# Editing a minibinder against a bacterial MPN domain protein

An arginine on one of the target's helices stands out at this site, with several side chains of the starting binder gathered around it. Beside it runs a nonpolar patch of proline, phenylalanine, isoleucine, alanine and leucine, bordered by more arginines and a glutamate. The target is an MPN domain-containing protein from Bacillales, possibly one domain of the full protein, and the binder is a helical minibinder of 71 residues. All structures and binding effects here are computed, not measured.

Target sequence: MIELPKDMIQLKGLTRATTVELLACLVRSGTRNQSPLEIAEELLDRHPSLIELEAAGVGGLEKSPGVGKAKALQIMAGLELGRRLVTEPKWVRPVVRSPEDAAELLLEEMRLYQQEHFICLYLNTKNEVISKKTLFIGGLNTSIVHPRDIFREAIRCSAASFIAVHNHPSGDPTPSREDIEVSERMVEAGRLIGISCIDHLVIGHGQFISMKQRGFM

Starting binder: MSERERLADENRSWLSFSPEERRELLRFLLMSDSPRARELIRRFFDSGGDMSGDEFFDQYFEELMEAYREQ

This is the structural model for those sequences.
Amino acid sequence: MIELPKDMIQLKGLTRATTVELLACLVRSGTRNQSPLEIAEELLDRHPSLIELEAAGVGGLEKSPGVGKAKALQIMAGLELGRRLVTEPKWVRPVVRSPEDAAELLLEEMRLYQQEHFICLYLNTKNEVISKKTLFIGGLNTSIVHPRDIFREAIRCSAASFIAVHNHPSGDPTPSREDIEVSERMVEAGRLIGISCIDHLVIGHGQFISMKQRGFM
Amino acid sequence: MSERERLADENRSWLSFSPEERRELLRFLLMSDSPRARELIRRFFDSGGDMSGDEFFDQYFEELMEAYREQ
Repeated sequence: MIELPKDMIQLKGLTRATTVELLACLVRSGTRNQSPLEIAEELLDRHPSLIELEAAGVGGLEKSPGVGKAKALQIMAGLELGRRLVTEPKWVRPVVRSPEDAAELLLEEMRLYQQEHFICLYLNTKNEVISKKTLFIGGLNTSIVHPRDIFREAIRCSAASFIAVHNHPSGDPTPSREDIEVSERMVEAGRLIGISCIDHLVIGHGQFISMKQRGFM
Repeated sequence: MSERERLADENRSWLSFSPEERRELLRFLLMSDSPRARELIRRFFDSGGDMSGDEFFDQYFEELMEAYREQ
């Protein structure tokens, strides 16, 4: 007896479902020649990870047998909802009192980025996150991160302090000399302007380094 | 005298400003779109490894006050 993907999930629950079974649910139906599970298996053969599936986009997914525009849109919509689930602010403002607290908010999102992102978490006097702002996407040149813009945004949102966070697409969170120099400048500027840079985190592929914990700031 | 007028007084020096006055001045310059203010702020951030912020603004006090008075 051949079980349909939804029947497998009903038996063992969504949290125990494999990636191929979840994709098969999003595909919903097969073709004359392929079951939904077979279509999902072919998708993962062509794009071995969820990151690669997302990067392929609707057009790339349509190249897979049994996947037309409607199925490609269904898959991409599911991936986008998953991304938003991880990135949406909580209804209660998160409190950040440690590097681990800040990492909990950003690591799952940022470890997936294919380009360097520089994000600031702006905090009030209670250490609640009042704003999250992406200040830069792309390039590895230090001239691209403009501390002026970091502090202008801090003033606009009336922040008492902030935490800088960026990822290394390589997956290695080891800070460069330039990362350390930027951190030192942000701390000194924060002292003078009256908006403290309390930490700078570097995000890798599932781990992070806190500049403050390592004594770089 | 208004706070802006006090900060613009030509007879003051960087060292004569209170910490609160220095913050006010720097926050004003950060929010300014004038080319002079932008350039001074850029040089401030670039100077971090060589001198403290207080040393920078003490050394470049006249340029800071010119940028401030431009408004």

The central arginine is target Arg148. The binder meets the site mainly through its second and third helices and the loop between them, while its fourth helix reaches target Glu188 and Arg191. Each trial edits the best design so far and is compared with it.

## Trial 1: Arg23Ile + Asp33Tyr

Binder Arg23, in helix 2, rests against target Ile193 and Gly194. Binder Asp33, in the following loop, forms salt bridges with target Arg148 and Arg152. The predicted verdict on Arg23Ile + Asp33Tyr is a greatly impaired binder.

The variant has no reliable docked position. Tyrosine cannot replace the charge pairing of aspartate, a plausible cost, but either edit could be responsible. Both are dropped.

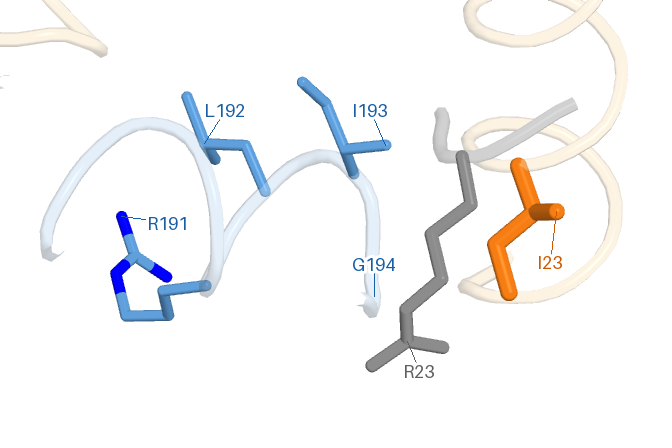
Arg23Ile laid onto the earlier pose, with the old side chain in gray, the new one in orange, and target Arg191, Leu192, Ile193 and Gly194 in blue. The close-ups each come from a single predicted structure, whose polar contacts are dashed; the text follows the consensus of the predictions, so the two can differ.

## Trial 2: Phe45Leu

Binder Phe45, in helix 3, nestles among target Pro147, Arg148, Phe151 and Ala189. The Phe45Leu variant is predicted to bind less avidly than the best design so far.

Leucine loses the Ala189 contact and keeps the rest. It adds a backbone hydrogen bond to target Arg185, and binder Leu26 reaches target Ile193, but these gains evidently do not compensate. The smaller side chain probably fills the space less well than a flat ring. Phe45 stays.

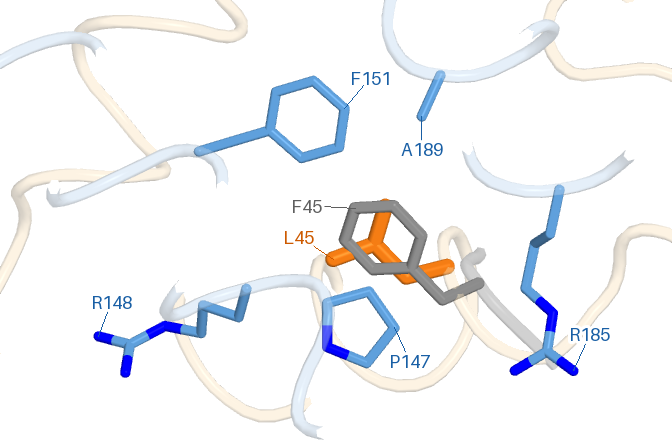
Phe45Leu near target Pro147, Arg148, Phe151, Arg185 and Ala189.

## Trial 3: Phe45Ala

The same binder ring, lying between target Pro147, Arg148, Phe151 and Ala189, is cut back to a methyl group. As a result of Phe45Ala, much of the predicted affinity is lost.

No dependable complex emerges. The decline from phenylalanine through leucine to alanine suggests that this patch needs a large nonpolar side chain to cover it. The edit is discarded.

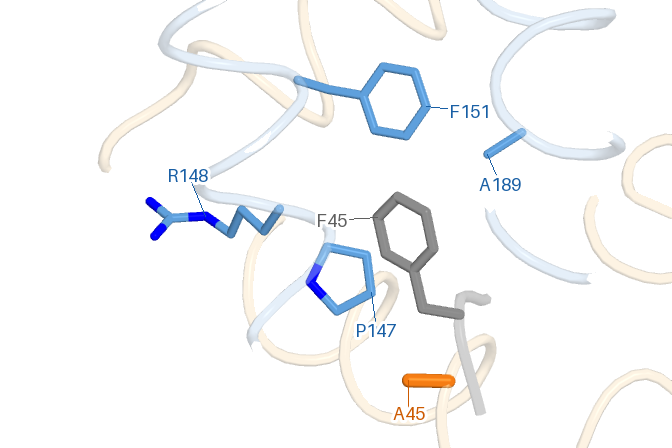
Phe45Ala laid onto the earlier pose, with target Pro147, Arg148, Phe151 and Ala189.

## Trial 4: Arg23Glu

This edit reverses the charge of binder Arg23, which lies against target Ile193 and Gly194. For Arg23Glu, the computed verdict is an improved binder.

Glutamate touches the same residues, and binder Leu26 gains contact with target Ile193. The new side chain forms no salt bridge, so direct contacts explain little. Its negative charge may simply suit an arginine-rich surface better. Arg23Glu is carried forward.

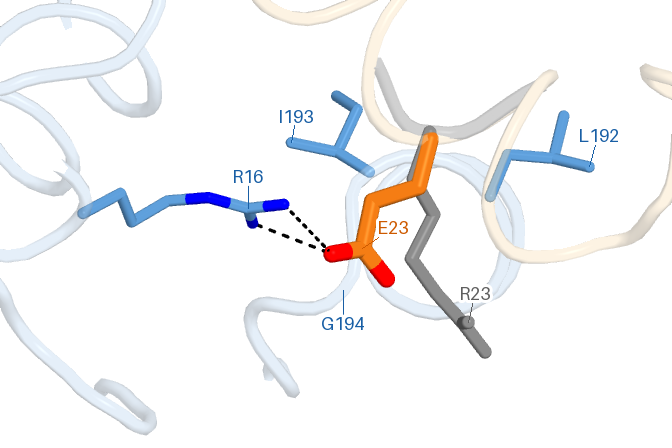
Arg23Glu, with the old binder laid onto the new pose, near target Arg16, Leu192, Ile193 and Gly194.

## Trial 5: Phe44Val

Binder Phe44, in helix 3, covers target Ala189 and Leu192. The Phe44Val variant is expected to bind far less avidly than the best design so far.

Its placement on the target is uncertain. Valine is short and branches close to the backbone, so it probably cannot span the same surface, and it is also less comfortable in a helix. Phe44 is retained.

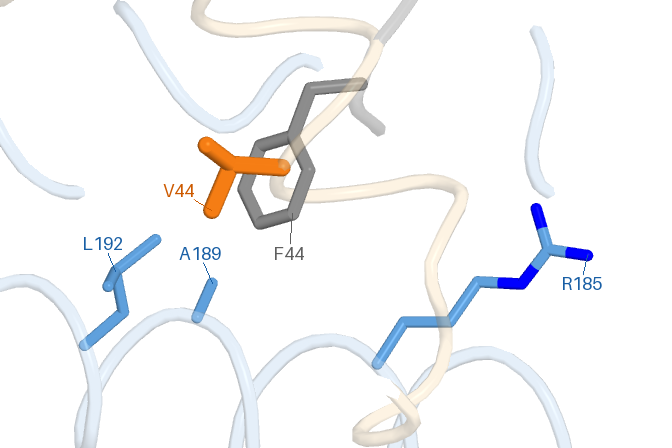
Phe44Val beside target Arg185, Ala189 and Leu192.

## Trial 6: Glu23Met + Phe45His

Binder Glu23 touches target Ile193 and Gly194, while binder Phe45 occupies the patch around target Pro147 and Phe151. With Glu23Met + Phe45His, modelled affinity falls sharply.

The prediction settles on no trustworthy arrangement. Methionine removes a negative charge, and histidine puts a smaller, more polar ring on a nonpolar surface. Their effects cannot be separated in this trial, and neither is kept.

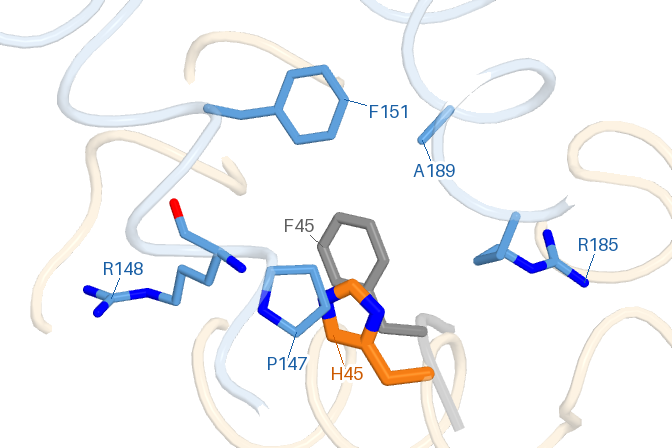
Phe45His laid onto the earlier pose, with target Pro147, Arg148, Phe151, Arg185 and Ala189.

## Trial 7: Leu30Val

Binder Leu30, in helix 2, contacts target Arg148, Phe151, Ile155 and Ile193 and makes a backbone hydrogen bond to Arg152. Leu30Val comes out as a roughly equivalent binder in the prediction.

Valine lies against target Phe151, Arg152 and Ile155, no longer reaches Ile193, and directs its backbone hydrogen bond to Arg148. Binder Met31 loses its backbone bond to Arg152, while binder Asp33 regains a salt bridge with Arg148 that the best design so far lacks. These changes appear to cancel, and Leu30 stays.

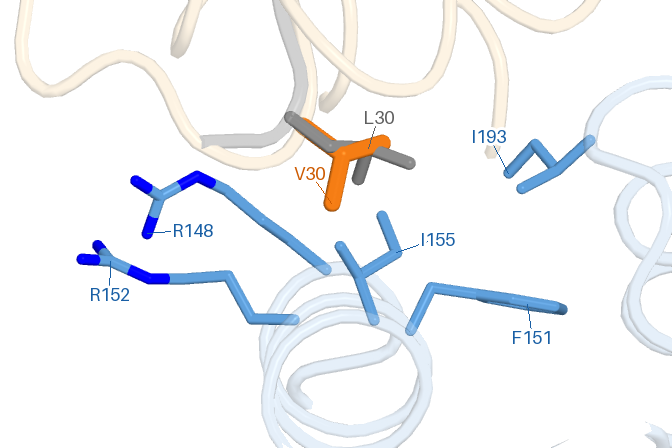
Leu30Val among target Arg148, Phe151, Arg152, Ile155 and Ile193.

## Trial 8: Arg38Ile + Phe45Glu

Binder Arg38, in helix 3, leans on target Arg148, bringing like charges together. Binder Phe45 contacts that arginine along with Pro147, Phe151 and Ala189. The Arg38Ile + Phe45Glu variant is predicted to bind more weakly than the best design so far.

Ile38 keeps the Arg148 contact without the repulsion. Glu45 touches target His146 and Pro147 and hydrogen bonds to His146 and the Arg148 backbone, but leaves Phe151 and Ala189. Binder Leu30 also loses Phe151. Lost nonpolar packing may outweigh the polar gains, though neither edit is isolated here. Both are dropped.

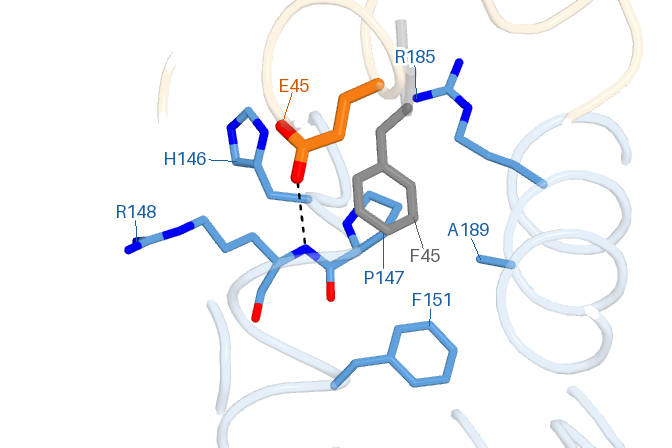
Phe45Glu with target His146, Pro147, Arg148, Phe151, Arg185 and Ala189.

## Trial 9: Arg27Tyr + Ser52Pro

Binder Arg27, in helix 2, lies along target Ile155 and Ile195 and hydrogen bonds to the backbone of Ile193 and Gly194. Binder Ser52, in a loop, only grazes target Glu188. Arg27Tyr + Ser52Pro brings a large loss of predicted affinity.

The binder cannot be placed with confidence. Tyrosine is unlikely to reproduce arginine's bonds to the backbone, and proline could distort the approach to helix 4. Either might be the cause, and neither is adopted.

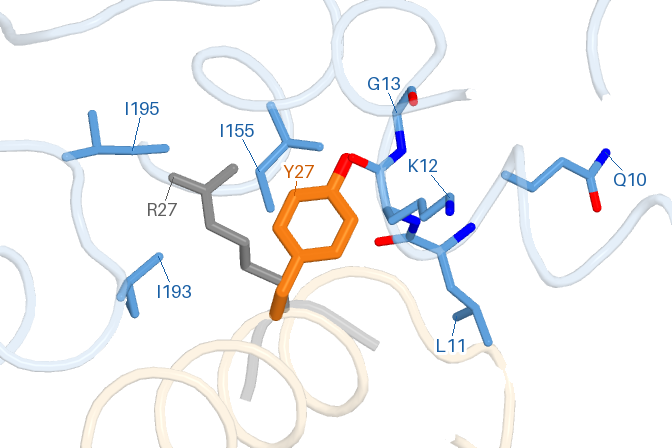
Arg27Tyr laid onto the earlier pose, with target residues including Ile155, Ile193 and Ile195.

## Trial 10: Arg4Tyr + Phe45Gln

Binder Arg4, in helix 1, has no lasting contact with the target, whereas binder Phe45 sits against target Pro147, Arg148, Phe151 and Ala189. The modelled verdict on Arg4Tyr + Phe45Gln is a severely impaired binder.

No convincing bound structure results. Polar glutamine on the nonpolar patch is the likelier cause, in line with the other replacements of Phe45, but Tyr4 could also affect the fold. The pair is set aside.

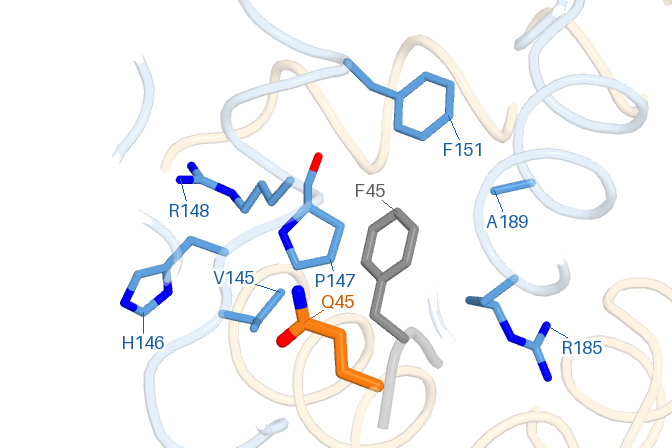
Phe45Gln laid onto the earlier pose, with target residues including Pro147, Arg148, Phe151 and Ala189.

## Trial 11: Arg22Lys + Gly48Leu

Binder Arg22, in helix 2, brushes target Leu192, and binder Gly48, in helix 3, makes only faint contact with target Arg185. The Arg22Lys + Gly48Leu variant is expected to bind more avidly than the best design so far.

Lys22 remains marginal, while Leu48 settles against target Arg185, Glu188 and Ala189. Leucine can cover alanine and the carbon stems of charged side chains, and it favors a helix more than glycine does. That makes it the likelier contributor, although it is not tested alone. Both edits are carried forward.

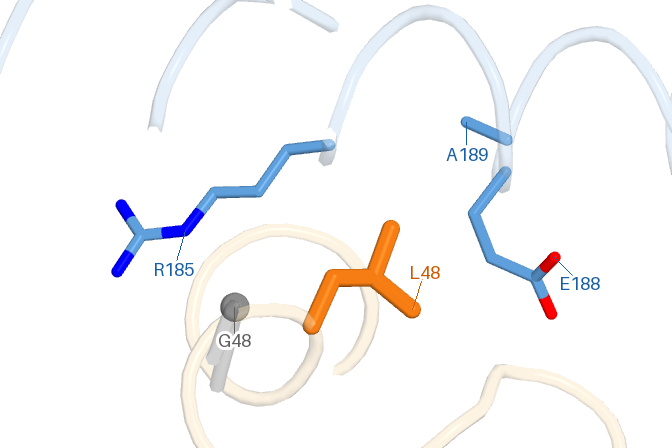
Gly48Leu near target Arg185, Glu188 and Ala189.

## Trial 12: Arg27Phe + Ser32Gln

Binder Arg27 contacts target Ile155 and Ile195 and bonds to the backbone of Ile193 and Gly194. Binder Ser32, in the loop after helix 2, makes a backbone hydrogen bond to target Arg148. As a result of Arg27Phe + Ser32Gln, computed affinity drops steeply.

The bound geometry is unresolved. Phenylalanine's side chain cannot donate hydrogen bonds, and the similar result with tyrosine suggests that Arg27 supplies more than bulk. Each aromatic comes with a second edit, however, so this remains an inference. Arg27 and Ser32 stay.

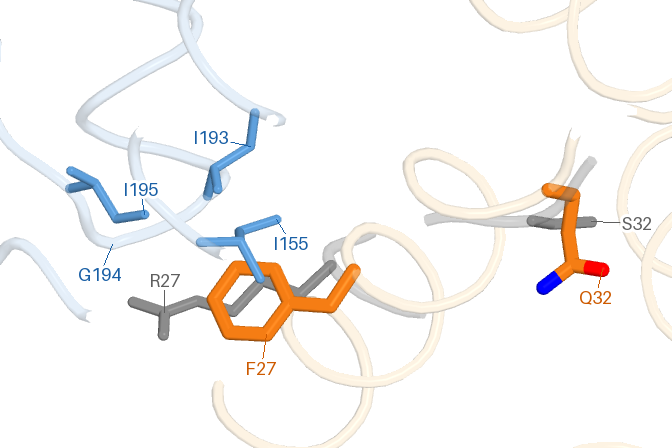
Arg27Phe + Ser32Gln, with target Ile155, Ile193, Gly194 and Ile195.

## Trial 13: Pro19Arg + Arg42Asn

Neither binder Pro19, in helix 2, nor binder Arg42, in helix 3, touches the target consistently. The predicted verdict on Pro19Arg + Arg42Asn is an approximately equivalent binder.

Arg19 also makes no persistent contact, and Asn42 just skims target Arg148. Binder Ser32 gains a backbone hydrogen bond to target Arg152, and binder Phe45 reaches target Ile193, without evident benefit. The edited positions seem peripheral, and the edits are not kept.

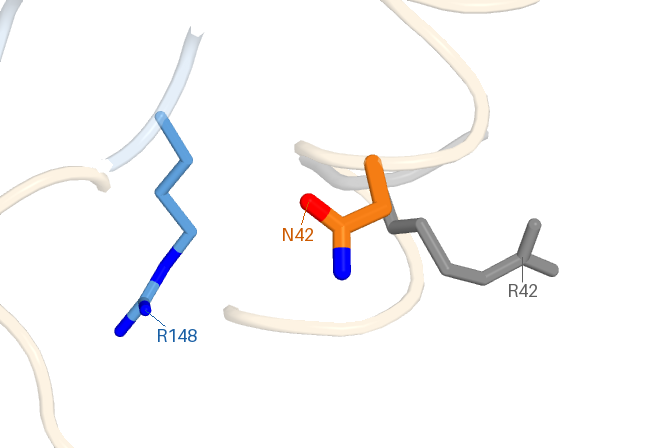
Arg42Asn beside target Arg148.

## Trial 14: Glu23Met

Binder Glu23, against target Ile193 and Gly194, now becomes methionine with no accompanying edit. The Glu23Met variant is predicted to bind much less avidly than the best design so far.

Methionine keeps the local contacts, yet binder Gly53 loses its backbone hydrogen bond to target Glu188, and binder Asp54 loses its salt bridge with Arg191. How the change reaches helix 4 is unclear. Glutamate outperforms both arginine and methionine while touching the same residues, which points to charge as the useful feature. This edit may also account for part of the loss in trial 6. Glu23 stays.

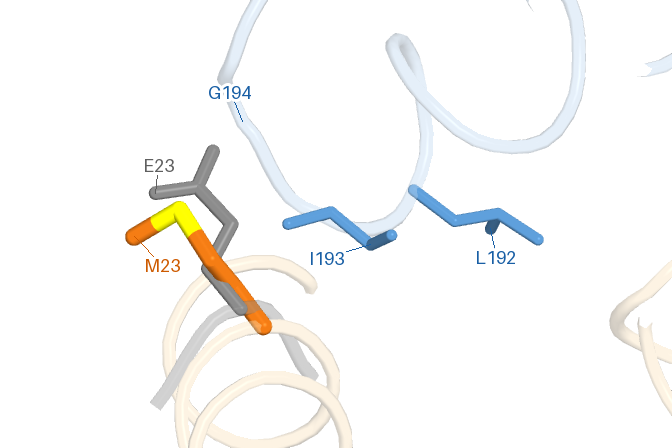
Glu23Met near target Leu192, Ile193 and Gly194.

## Trial 15: Leu30Val

Leu30Val is tried again, now with Lys22 and Leu48 present. Binder Leu30 still touches target Arg148, Phe151, Ile155 and Ile193, with a backbone hydrogen bond to Arg152. Predicted affinity is neither appreciably gained nor lost.

Valine again contacts target Phe151, Arg152 and Ile155 and bonds through the backbone to Arg148. The position appears to accept either aliphatic side chain, and Leu30 is retained.

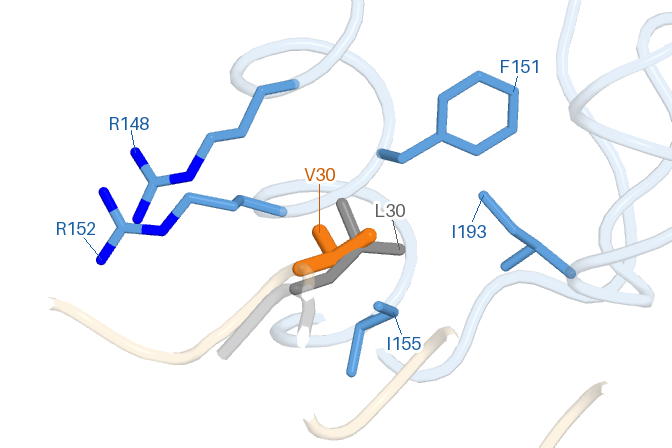
Leu30Val with target Arg148, Phe151, Arg152, Ile155 and Ile193.

## The overall best design

The best design comes from trial 11 and carries Arg22Lys + Arg23Glu + Gly48Leu. It is predicted to bind far better than the starting design, with a confidently modelled interface.

Final binder: MSERERLADENRSWLSFSPEEKEELLRFLLMSDSPRARELIRRFFDSLGDMSGDEFFDQYFEELMEAYREQ

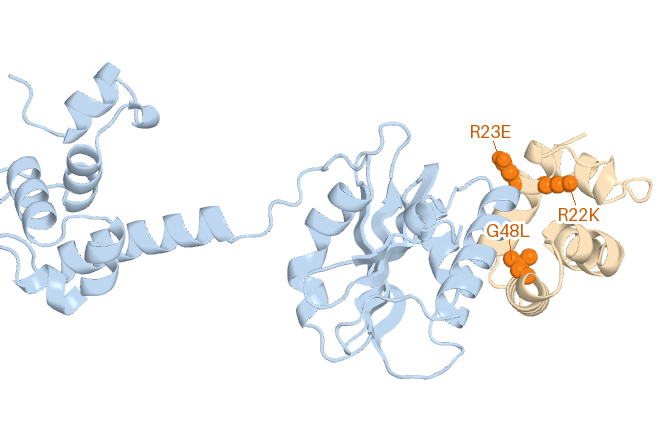
The whole final complex, with the target in pale blue, the binder in pale orange, and side chains that differ from the start as orange spheres.

## What this target wants

The predictions favor large nonpolar side chains along binder helix 3: Phe45 against target Pro147, Arg148, Phe151 and Ala189, and Phe44 over Ala189 and Leu192. Leu48 probably helps by extending this cover to Arg185 and Glu188. On binder helix 2, they favor glutamate at position 23 and accept leucine or valine at position 30, beside target Phe151 and Ile155.

Polar contacts frame this core. Binder Arg27 bonds to the backbone of target Ile193 and Gly194, binder Asp33 pairs with target Arg152, and binder Gly53 and Asp54 engage target Glu188 and Arg191. These look worth preserving, although none is edited alone.

The predictions argue against shrinking either phenylalanine and against methionine or arginine at position 23. Less directly, from paired edits, they disfavor polar residues at position 45 and aromatic rings at position 27.